Mutating a nanobody against an archaeal DNA methyltransferase of the repair family

The starting design was a 117-residue nanobody that sat with its CDR2, its CDR3 and part of its framework against the helices and loops of its target, the methylated-DNA--[protein]-cysteine S-methyltransferase from Candidatus Woesearchaeota. All the structures and binding outcomes described here came from computation, and none from measurement.

Target sequence: MRLDERVWAFVSKVPEGKVTTYGEIAKALGTKAFRAIGGALSRNPTPIVVPCHRVVKSNGGIGGFFGKKRLISKKRELLEKEGIRFKERSDGLYVDDFKRMLFRF

Starting nanobody sequence: EVQLVESGGGLVQTGGSLRLSCTASGSSSNTRIKGWYRQVPGTQYELVAGINSRDPEYYEDSVKGRFTISRDNAKNTLYLQMNSLKPEDTGMYYCAGLDLKTGKVSWGQGTQVTVSS

Predicted structure:
């Protein structure tokens, strides 16, 4: 199975109201190819259905959406409707209560 | 295997309304139908509207205020109410769903929506 499909399959297991990280996906795949995982997420053909918006940075930072920083507000909106809260810092938005909200495979 | 079937497309005049339905059949107990997509002639597929377990989660900017996504969990049916239709809304409309246990995505075959001026 191709890398993109493996990434999408893992991401699809992340439940509403939770987030995961590039690192957790990498761990589940047995790889350190973080750039390749980010590429797979940006190529997701079925947003919402495959919930790539639930993938955030390892430090809880919201990160980009489809590889574009200008779509961060859409990502925030999606996650907030699912019950995720954010706190603002000088360098961006971070998932509030990140340890509790983190989904591990 | 799950099969998704769209219905409710057709020809309608500008300003009219259509209601699309998408029903899962087969071994569909684990499948949640979650999104409507469309392909307008000469364009790529775009996400029109998406729904989480409870509420509408996403609408494309061009359809906000005119389209409403909803879901009947008992019937495993996803709906798209399309009001104030415009010629720009013409296209093939597809639903997609997710098997909650396997993570596999399923697509319907599409239903044509044509909006005449």
């Amino acid at each position: 199975m191709r890398l993109d499909e493996r990434v999408w399959a893992f991401v699809s297991k992340v439940p509403e109201g939770k987030v995961t990280t590039y690192g957790e996906i990498a761990k589940a795949l047995g790889t350190k190819a973080f750039r390749a995982i980010g590429g797979a997420l940006s190529r997701n053909p079925t947003p919402i259905v495959v919930p790539c918006h639930r993938v955030v940075k390892s430090n809880g930072g919201i990160g980009g959406f489809f590889g574009k920083k200008r779509l961060i507000s859409k990502k925030r909106e999606l996650l907030e409707k699912e019950g995720i809260r954010f706190k603002e810092r000088s360098d961006g938005l971070y998932v509030d209560d990140f340890k509790r909200m983190l989904f591990r495979f | 295997e799950v099969q998704l079937v769209e219905s409710g497309g057709g020809l309608v005049q500008t300003g009219g309304s259509l209601r699309l339905s998408c029903t899962a059949s087969g071994s569909s107990s684990n499948t949640r139908i979650k999104g409507w997509y469309r392909q307008v002639p000469g364009t790529q597929y775009e996400l029109v509207a998406g729904i989480n377990s409870r509420d509408p989660e996403y609408y494309e900017d061009s359809v906000k205020g005119r389209f409403t996504i909803s879901r009947d969990n008992a019937k495993n049916t996803l709906y798209l109410q399309m009001n104030s239709l415009k010629p720009e809304d013409t296209g093939m409309y597809y639903c997609a769903g997710l098997d909650l246990k396997t993570g596999k995505v399923s697509w319907g075959q599409g239903t044509q929506v044509t909006v005449s001026s």

Residues are numbered sequentially along each chain, with no antibody numbering scheme. In the starting model, the nanobody's Tyr37, Leu47, Tyr58, Val105 and Trp107 lay along a largely hydrophobic target loop running from Thr46 to Val49. Asn52, Ser53 and Arg54 of CDR2 gathered around the target's Glu16, Leu98 of CDR3 rested on the target's Ser12 and Val49, and the framework's Asp61 formed a salt bridge with the target's Lys74. Each candidate was made from the best design so far, called the template, and compared with it.

The first candidate carried Ile33Gly in CDR1, where the isoleucine had no steady contact with the target. It ranked better and became the template. Gly33 only grazed the target's Ile48 and Val49, but its surroundings shifted. The nanobody's Val105 gained packing on the target's Thr46, its Lys34 and Tyr37 stopped packing on Val49, and Lys34 was no longer close to the like charge of the target's Arg54. Removing a branched side chain may have let the nanobody settle more comfortably against the loop.

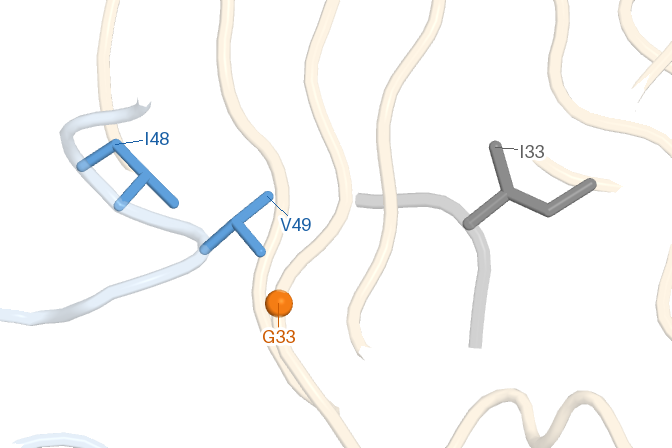
Ile33Gly near the target's Ile48 and Val49, with the old binder laid onto the new pose and, as in all close-ups, the old side chain gray, the new one orange and target residues blue. In every panel, a dashed line is a polar contact in that particular model; the description keeps to bonds found in a majority of the models.

Next came Asn52Thr/Gly103Asp. In this template, Asn52 of CDR2 only brushed the target's Glu16, Arg54 and Glu82, while Gly103 of CDR3 had no lasting contact. Predicted binding was improved, and both mutations were carried forward. Thr52 hydrogen-bonded to Glu16, as did the backbone of the nanobody's Ser53, and Asp103 formed a salt bridge with the target's Lys13. A hydroxyl beside a carboxylate and an acid beside a lysine are both sensible pairings, but because they arrived together, neither could be given the credit.

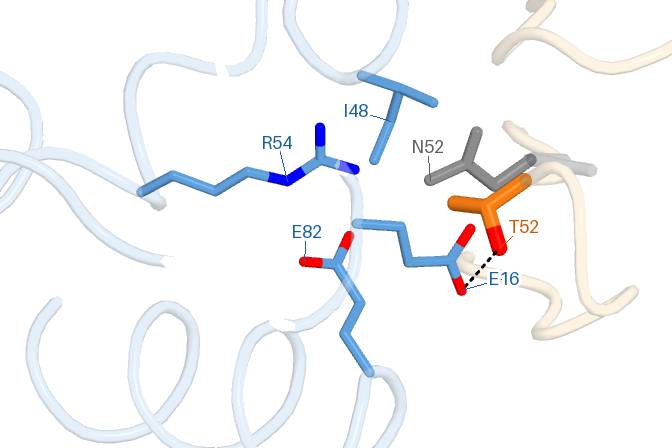
Asn52Thr with the target's Glu16, Ile48, Arg54 and Glu82.

Pro56Val replaced a CDR2 proline that packed against the target's Lys81. The mutation was predicted to boost binding and joined the template. Valine kept that packing, while the nanobody's Arg54 gained a hydrogen bond to the backbone of the target's Glu16 and its Glu57 lost a backbone hydrogen bond to Lys81. Proline restricts the main chain, so replacing it perhaps let CDR2 adjust around Glu16 while keeping a nonpolar group against the lysine's hydrocarbon stem.

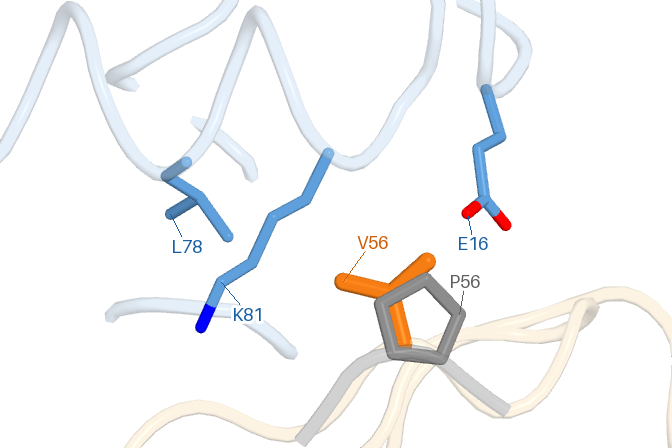
Pro56Val with the target's Glu16, Leu78 and Lys81.

Tyr58Ala removed a CDR2 aromatic ring that lay against the target's Ile48 and Leu78. This candidate ranked better and took over as the template. Alanine still packed on Ile48, the contact with Leu78 was gone, and nothing new appeared elsewhere. The contacts did not explain the gain, though the ring may have been bulkier than this spot comfortably allowed.

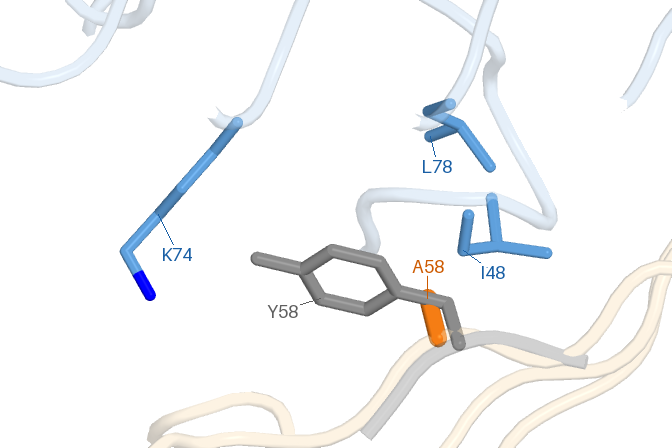
Tyr58Ala with the target's Ile48, Lys74 and Leu78.

In CDR3, Gly97Leu added a side chain where the glycine made only glancing contact with the target's Val49. Predicted binding was essentially unchanged, so the template stayed. Leucine engaged Val49 no more than glycine had, suggesting that the added hydrophobic surface found little of the target to cover.

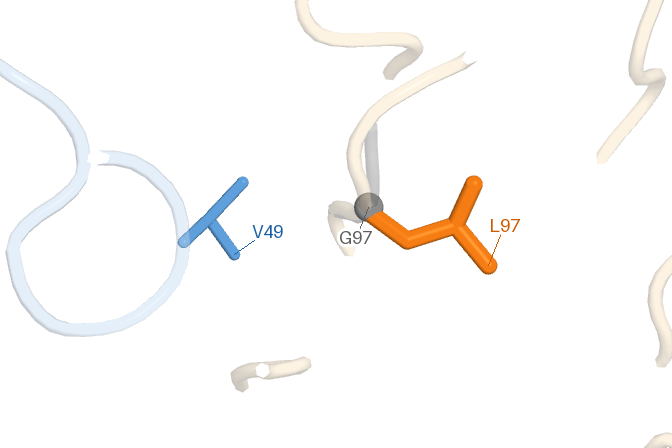
Gly97Leu near the target's Val49.

Lys104Arg exchanged one positive CDR3 residue for another, at a position that skimmed the target's Met1. The swap was predicted to be tolerated, with no advantage, and was not kept. Arginine stayed just as marginal to Met1, as might be expected of a conservative change at the rim of an interface.

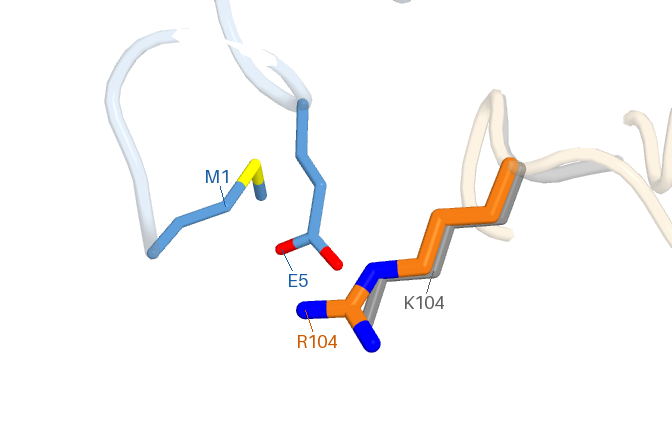
Lys104Arg with the target's Met1 and Glu5.

Gly50Met/Arg54Tyr altered two CDR2 residues. Gly50 lightly touched the target's Ile48, whereas Arg54 packed on the target's Glu16 and made hydrogen bonds with it involving both main chains. The candidate ranked far worse and was discarded. The model could not place it on the target with confidence, so no new contacts could be read. Crowding at position 50, disruption around Glu16, or both could have been responsible.

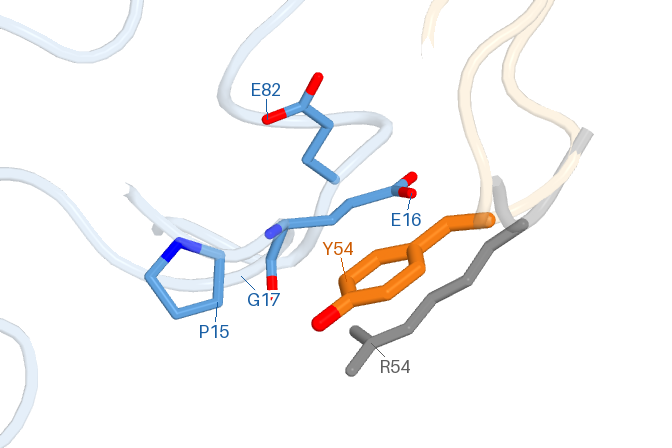
Arg54Tyr, with the variant laid onto the earlier design's pose, beside the target's Pro15, Glu16, Gly17 and Glu82.

Lys34Asn shortened and neutralized a CDR1 residue that by then only brushed the target's Ile48 and Val49. Predicted binding was reduced, and the lysine stayed. Asparagine made the same faint contacts, while the nanobody's Leu47 gained packing on Ile48 and its Val56 lost packing on the target's Glu82. These small shifts offered no clear cause, although the lysine may have helped to support neighboring nanobody residues.

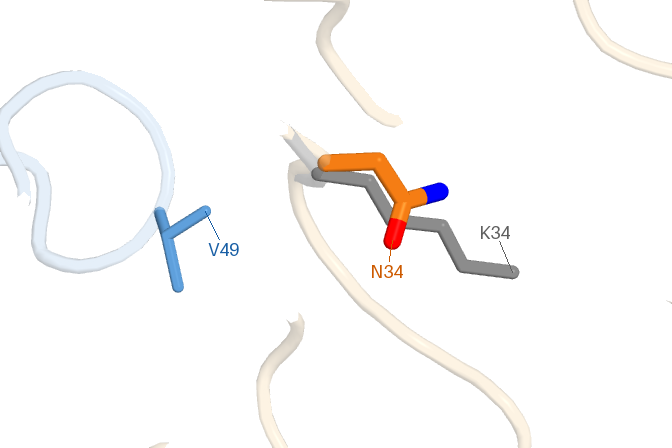
Lys34Asn near the target's Val49.

Gly50Ser put a small polar side chain on the CDR2 glycine that grazed the target's Ile48. It was predicted to be severely damaging and was rejected. Serine packed on Ile48, and the nanobody's Leu47 and Tyr37 gained packing on the same target loop. However, Ala58 came off Ile48, Val56 came off the target's Glu82, and Ser53 lost its backbone hydrogen bond to the target's Glu16. Even a small side chain here seemed to act as a wedge that displaced the rest of CDR2. This suggested that methionine at position 50 could have been enough to account for the earlier double mutant's result.

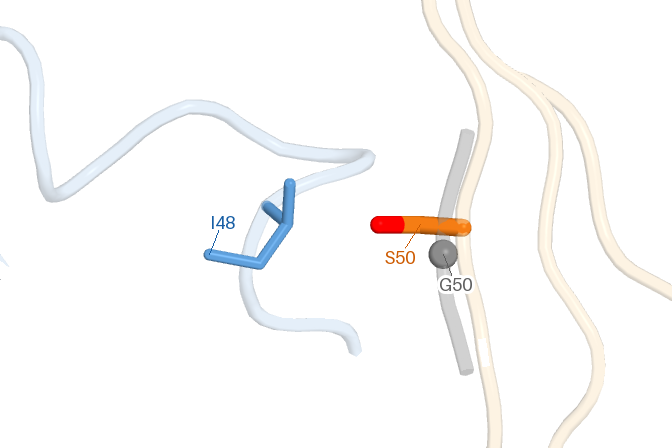
Gly50Ser beside the target's Ile48.

Ile51Met/Asp103Trp combined a change at a CDR2 residue in slight contact with the target's Ile48 with one at the CDR3 aspartate, which packed on the target's Ala9 and paired with its Lys13. The candidate ranked about level with the template, which was retained. Met51 remained peripheral. Trp103 gave up the salt bridge but spread across Ala9, Ser12 and Lys13 of the target helix, and the nanobody's Tyr37 and Leu98 gained packing on the target's Val49. Broad packing may have made up for the lost charge pair, though the methionine's share was unknown.

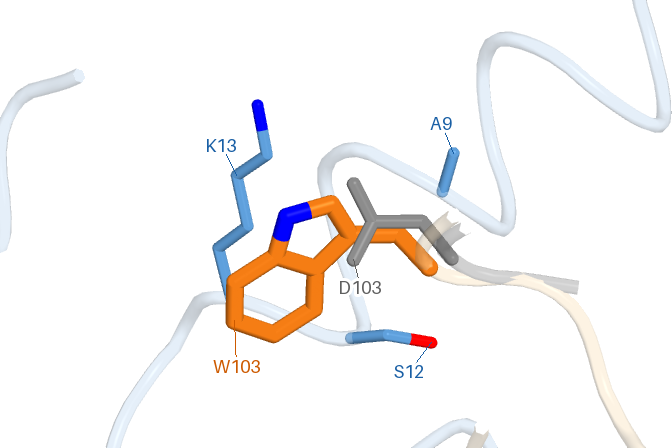
Asp103Trp with the target's Ala9, Ser12 and Lys13.

Arg32Lys changed a CDR1 residue that hydrogen-bonded to the backbone of the target's Ser12. It made no appreciable difference to predicted binding and was not adopted. Lysine formed the same bond, although the nanobody's Val56 lost its packing on the target's Glu82. Either long, positive side chain appeared able to serve as the donor.

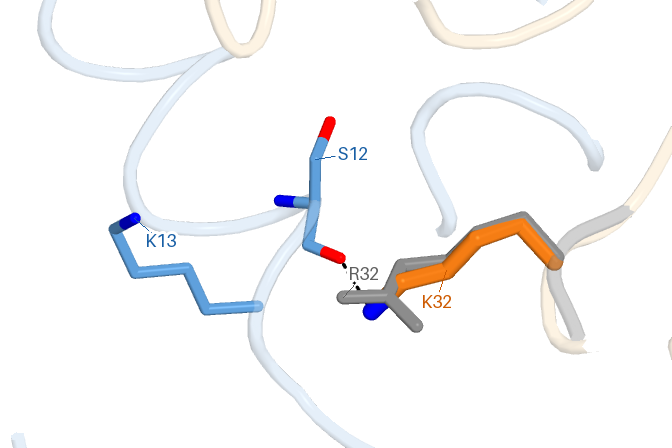
Arg32Lys with the target's Ser12 and Lys13.

Gly33Lys placed a long side chain on the CDR1 glycine that lay at the edge of contact with the target's Ile48 and Val49. This was predicted to diminish binding, so glycine remained. Lys33 made a hydrogen bond to the backbone of the target's Ser12, but the nanobody's Val105 lost its packing on Val49 and Val56 lost its packing on the target's Glu82. Since both isoleucine and lysine ranked below glycine, free space at this position probably mattered more than an added bond.

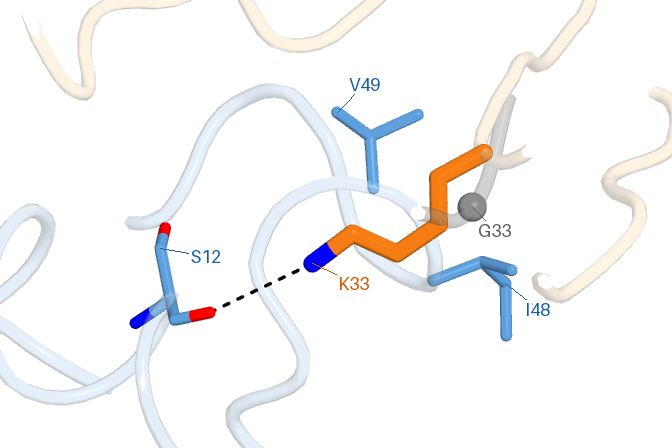
Gly33Lys with the target's Ser12, Ile48 and Val49.

Glu57Leu removed a negative charge from CDR2, at a residue that now scarcely reached the target's Lys81. Predicted binding was about the same, and the template was left as it was. Leucine was equally distant and no other contacts changed, so this side chain probably contributed little to the interface.

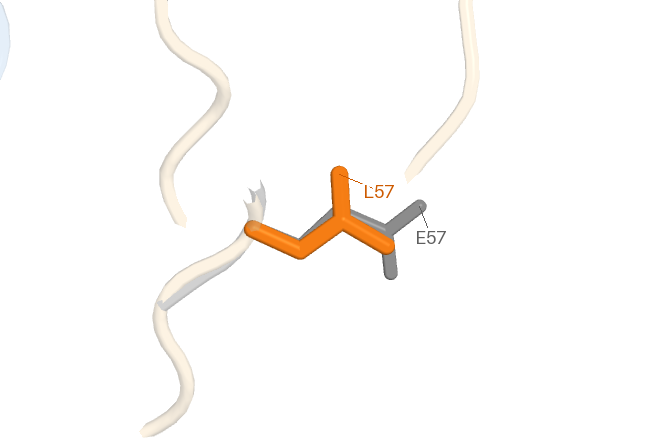
Glu57Leu, with no target residue close enough to be drawn.

Leu98Ile moved the branch point of a CDR3 side chain that rested on the target's Ser12. The candidate ranked worse and was set aside. Isoleucine packed on both Ser12 and the target's Val49, but the nanobody's Val105 lost its packing on Thr46 and Val49, and its Ser53 lost a hydrogen bond to the target's Glu16. Branching closer to the backbone may have nudged CDR3 out of position, costing more than the new contact returned.

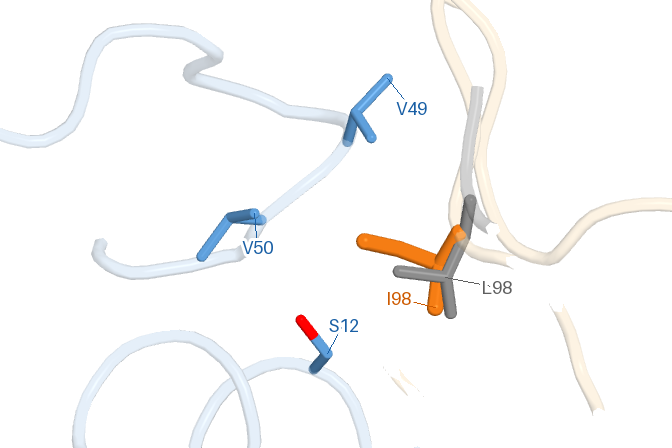
Leu98Ile with the target's Ser12, Val49 and Val50.

Thr31Leu/Asp103Gln changed a CDR1 threonine with no steady target contact, along with the aspartate that lay on the target's Ala9 and formed a salt bridge with its Lys13. Predicted binding was reduced, and neither mutation was kept. Leu31 still did not engage the target, and Gln103 only brushed Ala9 and Lys13. The nanobody's Ser53 also lost a hydrogen bond to the target's Glu16, and Val105 came off the target's Thr46. Glutamine offered neither aspartate's charge nor tryptophan's broad surface, a plausible cause, although an effect of Leu31 could not be excluded.

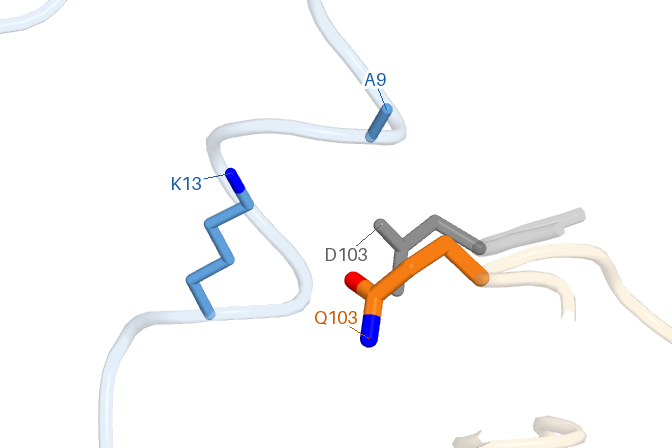
Asp103Gln with the target's Ala9 and Lys13.

Gly33Phe/Arg54Leu replaced the CDR1 glycine near the target's Ile48 and Val49, and the CDR2 arginine that packed on and hydrogen-bonded to the target's Glu16. The pair was predicted to diminish binding sharply and was dropped. Phe33 found no stable target contact. Leu54 kept the packing and the bond from its own main chain, but lost the hydrogen bond to the backbone of Glu16. Bulk at position 33 and the loss of a positive donor beside an acidic residue were both likely liabilities, but this candidate could not separate them.

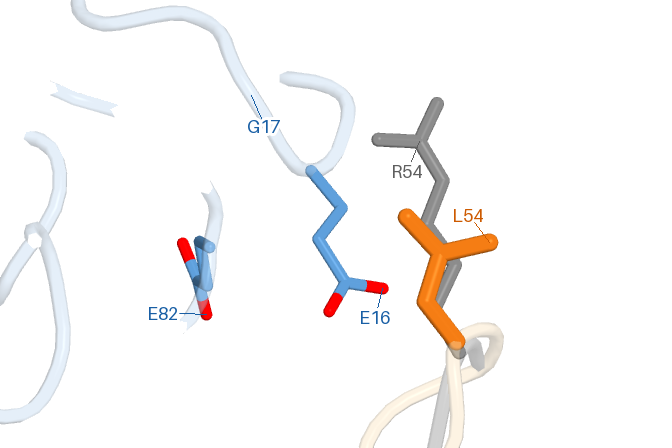
Arg54Leu with the target's Glu16, Gly17 and Glu82.

Gly50Val/Gly97Lys gave side chains to two glycines that lightly touched the target's Ile48 and Val49, respectively. The candidate ranked far worse, and the template stood. Val50 packed on both target residues, while Lys97 remained marginal. Despite some gains elsewhere, the nanobody's Ala58 lost its packing on Ile48 and Val105 lost its packing on Val49. The resemblance to Gly50Ser pointed to crowding at position 50, though lysine at position 97 was never tested alone.

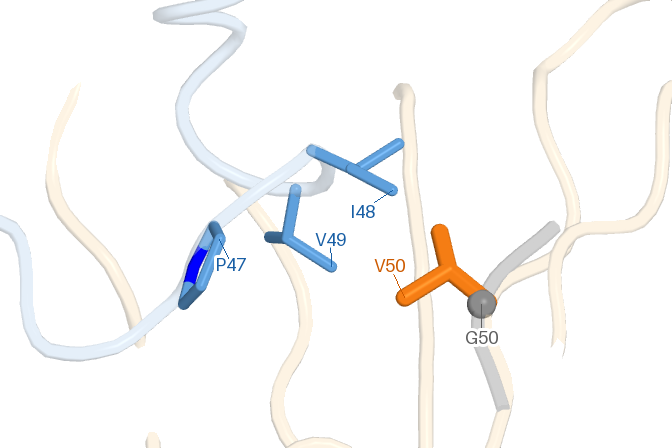
Gly50Val with the target's Pro47, Ile48 and Val49.

The best design overall was therefore the template carrying Ile33Gly/Asn52Thr/Pro56Val/Tyr58Ala/Gly103Asp. It ranked far better than the starting design, and its interface was predicted with confidence.

Final nanobody sequence: EVQLVESGGGLVQTGGSLRLSCTASGSSSNTRGKGWYRQVPGTQYELVAGITSRDVEAYEDSVKGRFTISRDNAKNTLYLQMNSLKPEDTGMYYCAGLDLKTDKVSWGQGTQVTVSS

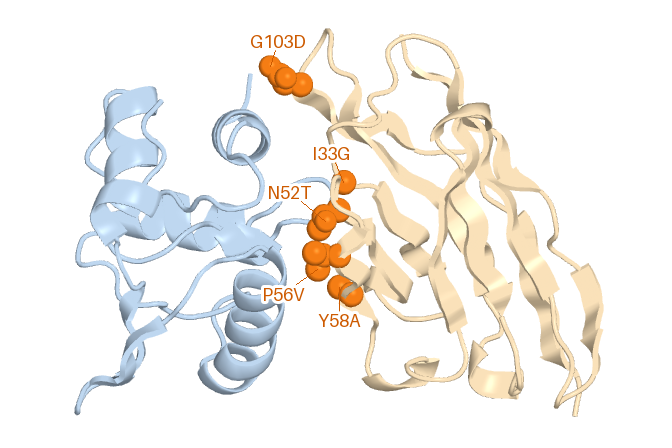
The whole final complex, with the target pale blue, the binder pale orange and the side chains that differ from the start shown as orange spheres.

The predictions favored a binder that combined polar anchors with a close, uncrowded fit on the target's Thr46 to Val49 loop. The nanobody covered that loop with the aromatic and aliphatic side chains of Tyr37, Leu47, Val105 and Trp107, while the preferred residues nearby were small: glycine at positions 33 and 50 and alanine at 58. The target's Glu16 was held by hydrogen-bond donors on Thr52, Ser53 and Arg54, with the nonpolar Val56 resting on the target's Lys81 and Glu82. The acidic Asp61 and Asp103 paired with the target's Lys74 and Lys13, although tryptophan at 103 also appeared acceptable. At the target's Ser12, the models favored leucine over isoleucine at position 98 and accepted either arginine or lysine at 32.

Above all, the predictions argued against a side chain at position 50, and also against bulk at 33 and asparagine in place of Lys34. Replacing Arg54, or putting glutamine at 103, looked unfavorable too, though only in double mutants. Single changes at the peripheral positions 57, 97 and 104 brought no predicted gain, and a new contact was of little use when it came at the expense of those already holding the nanobody in place.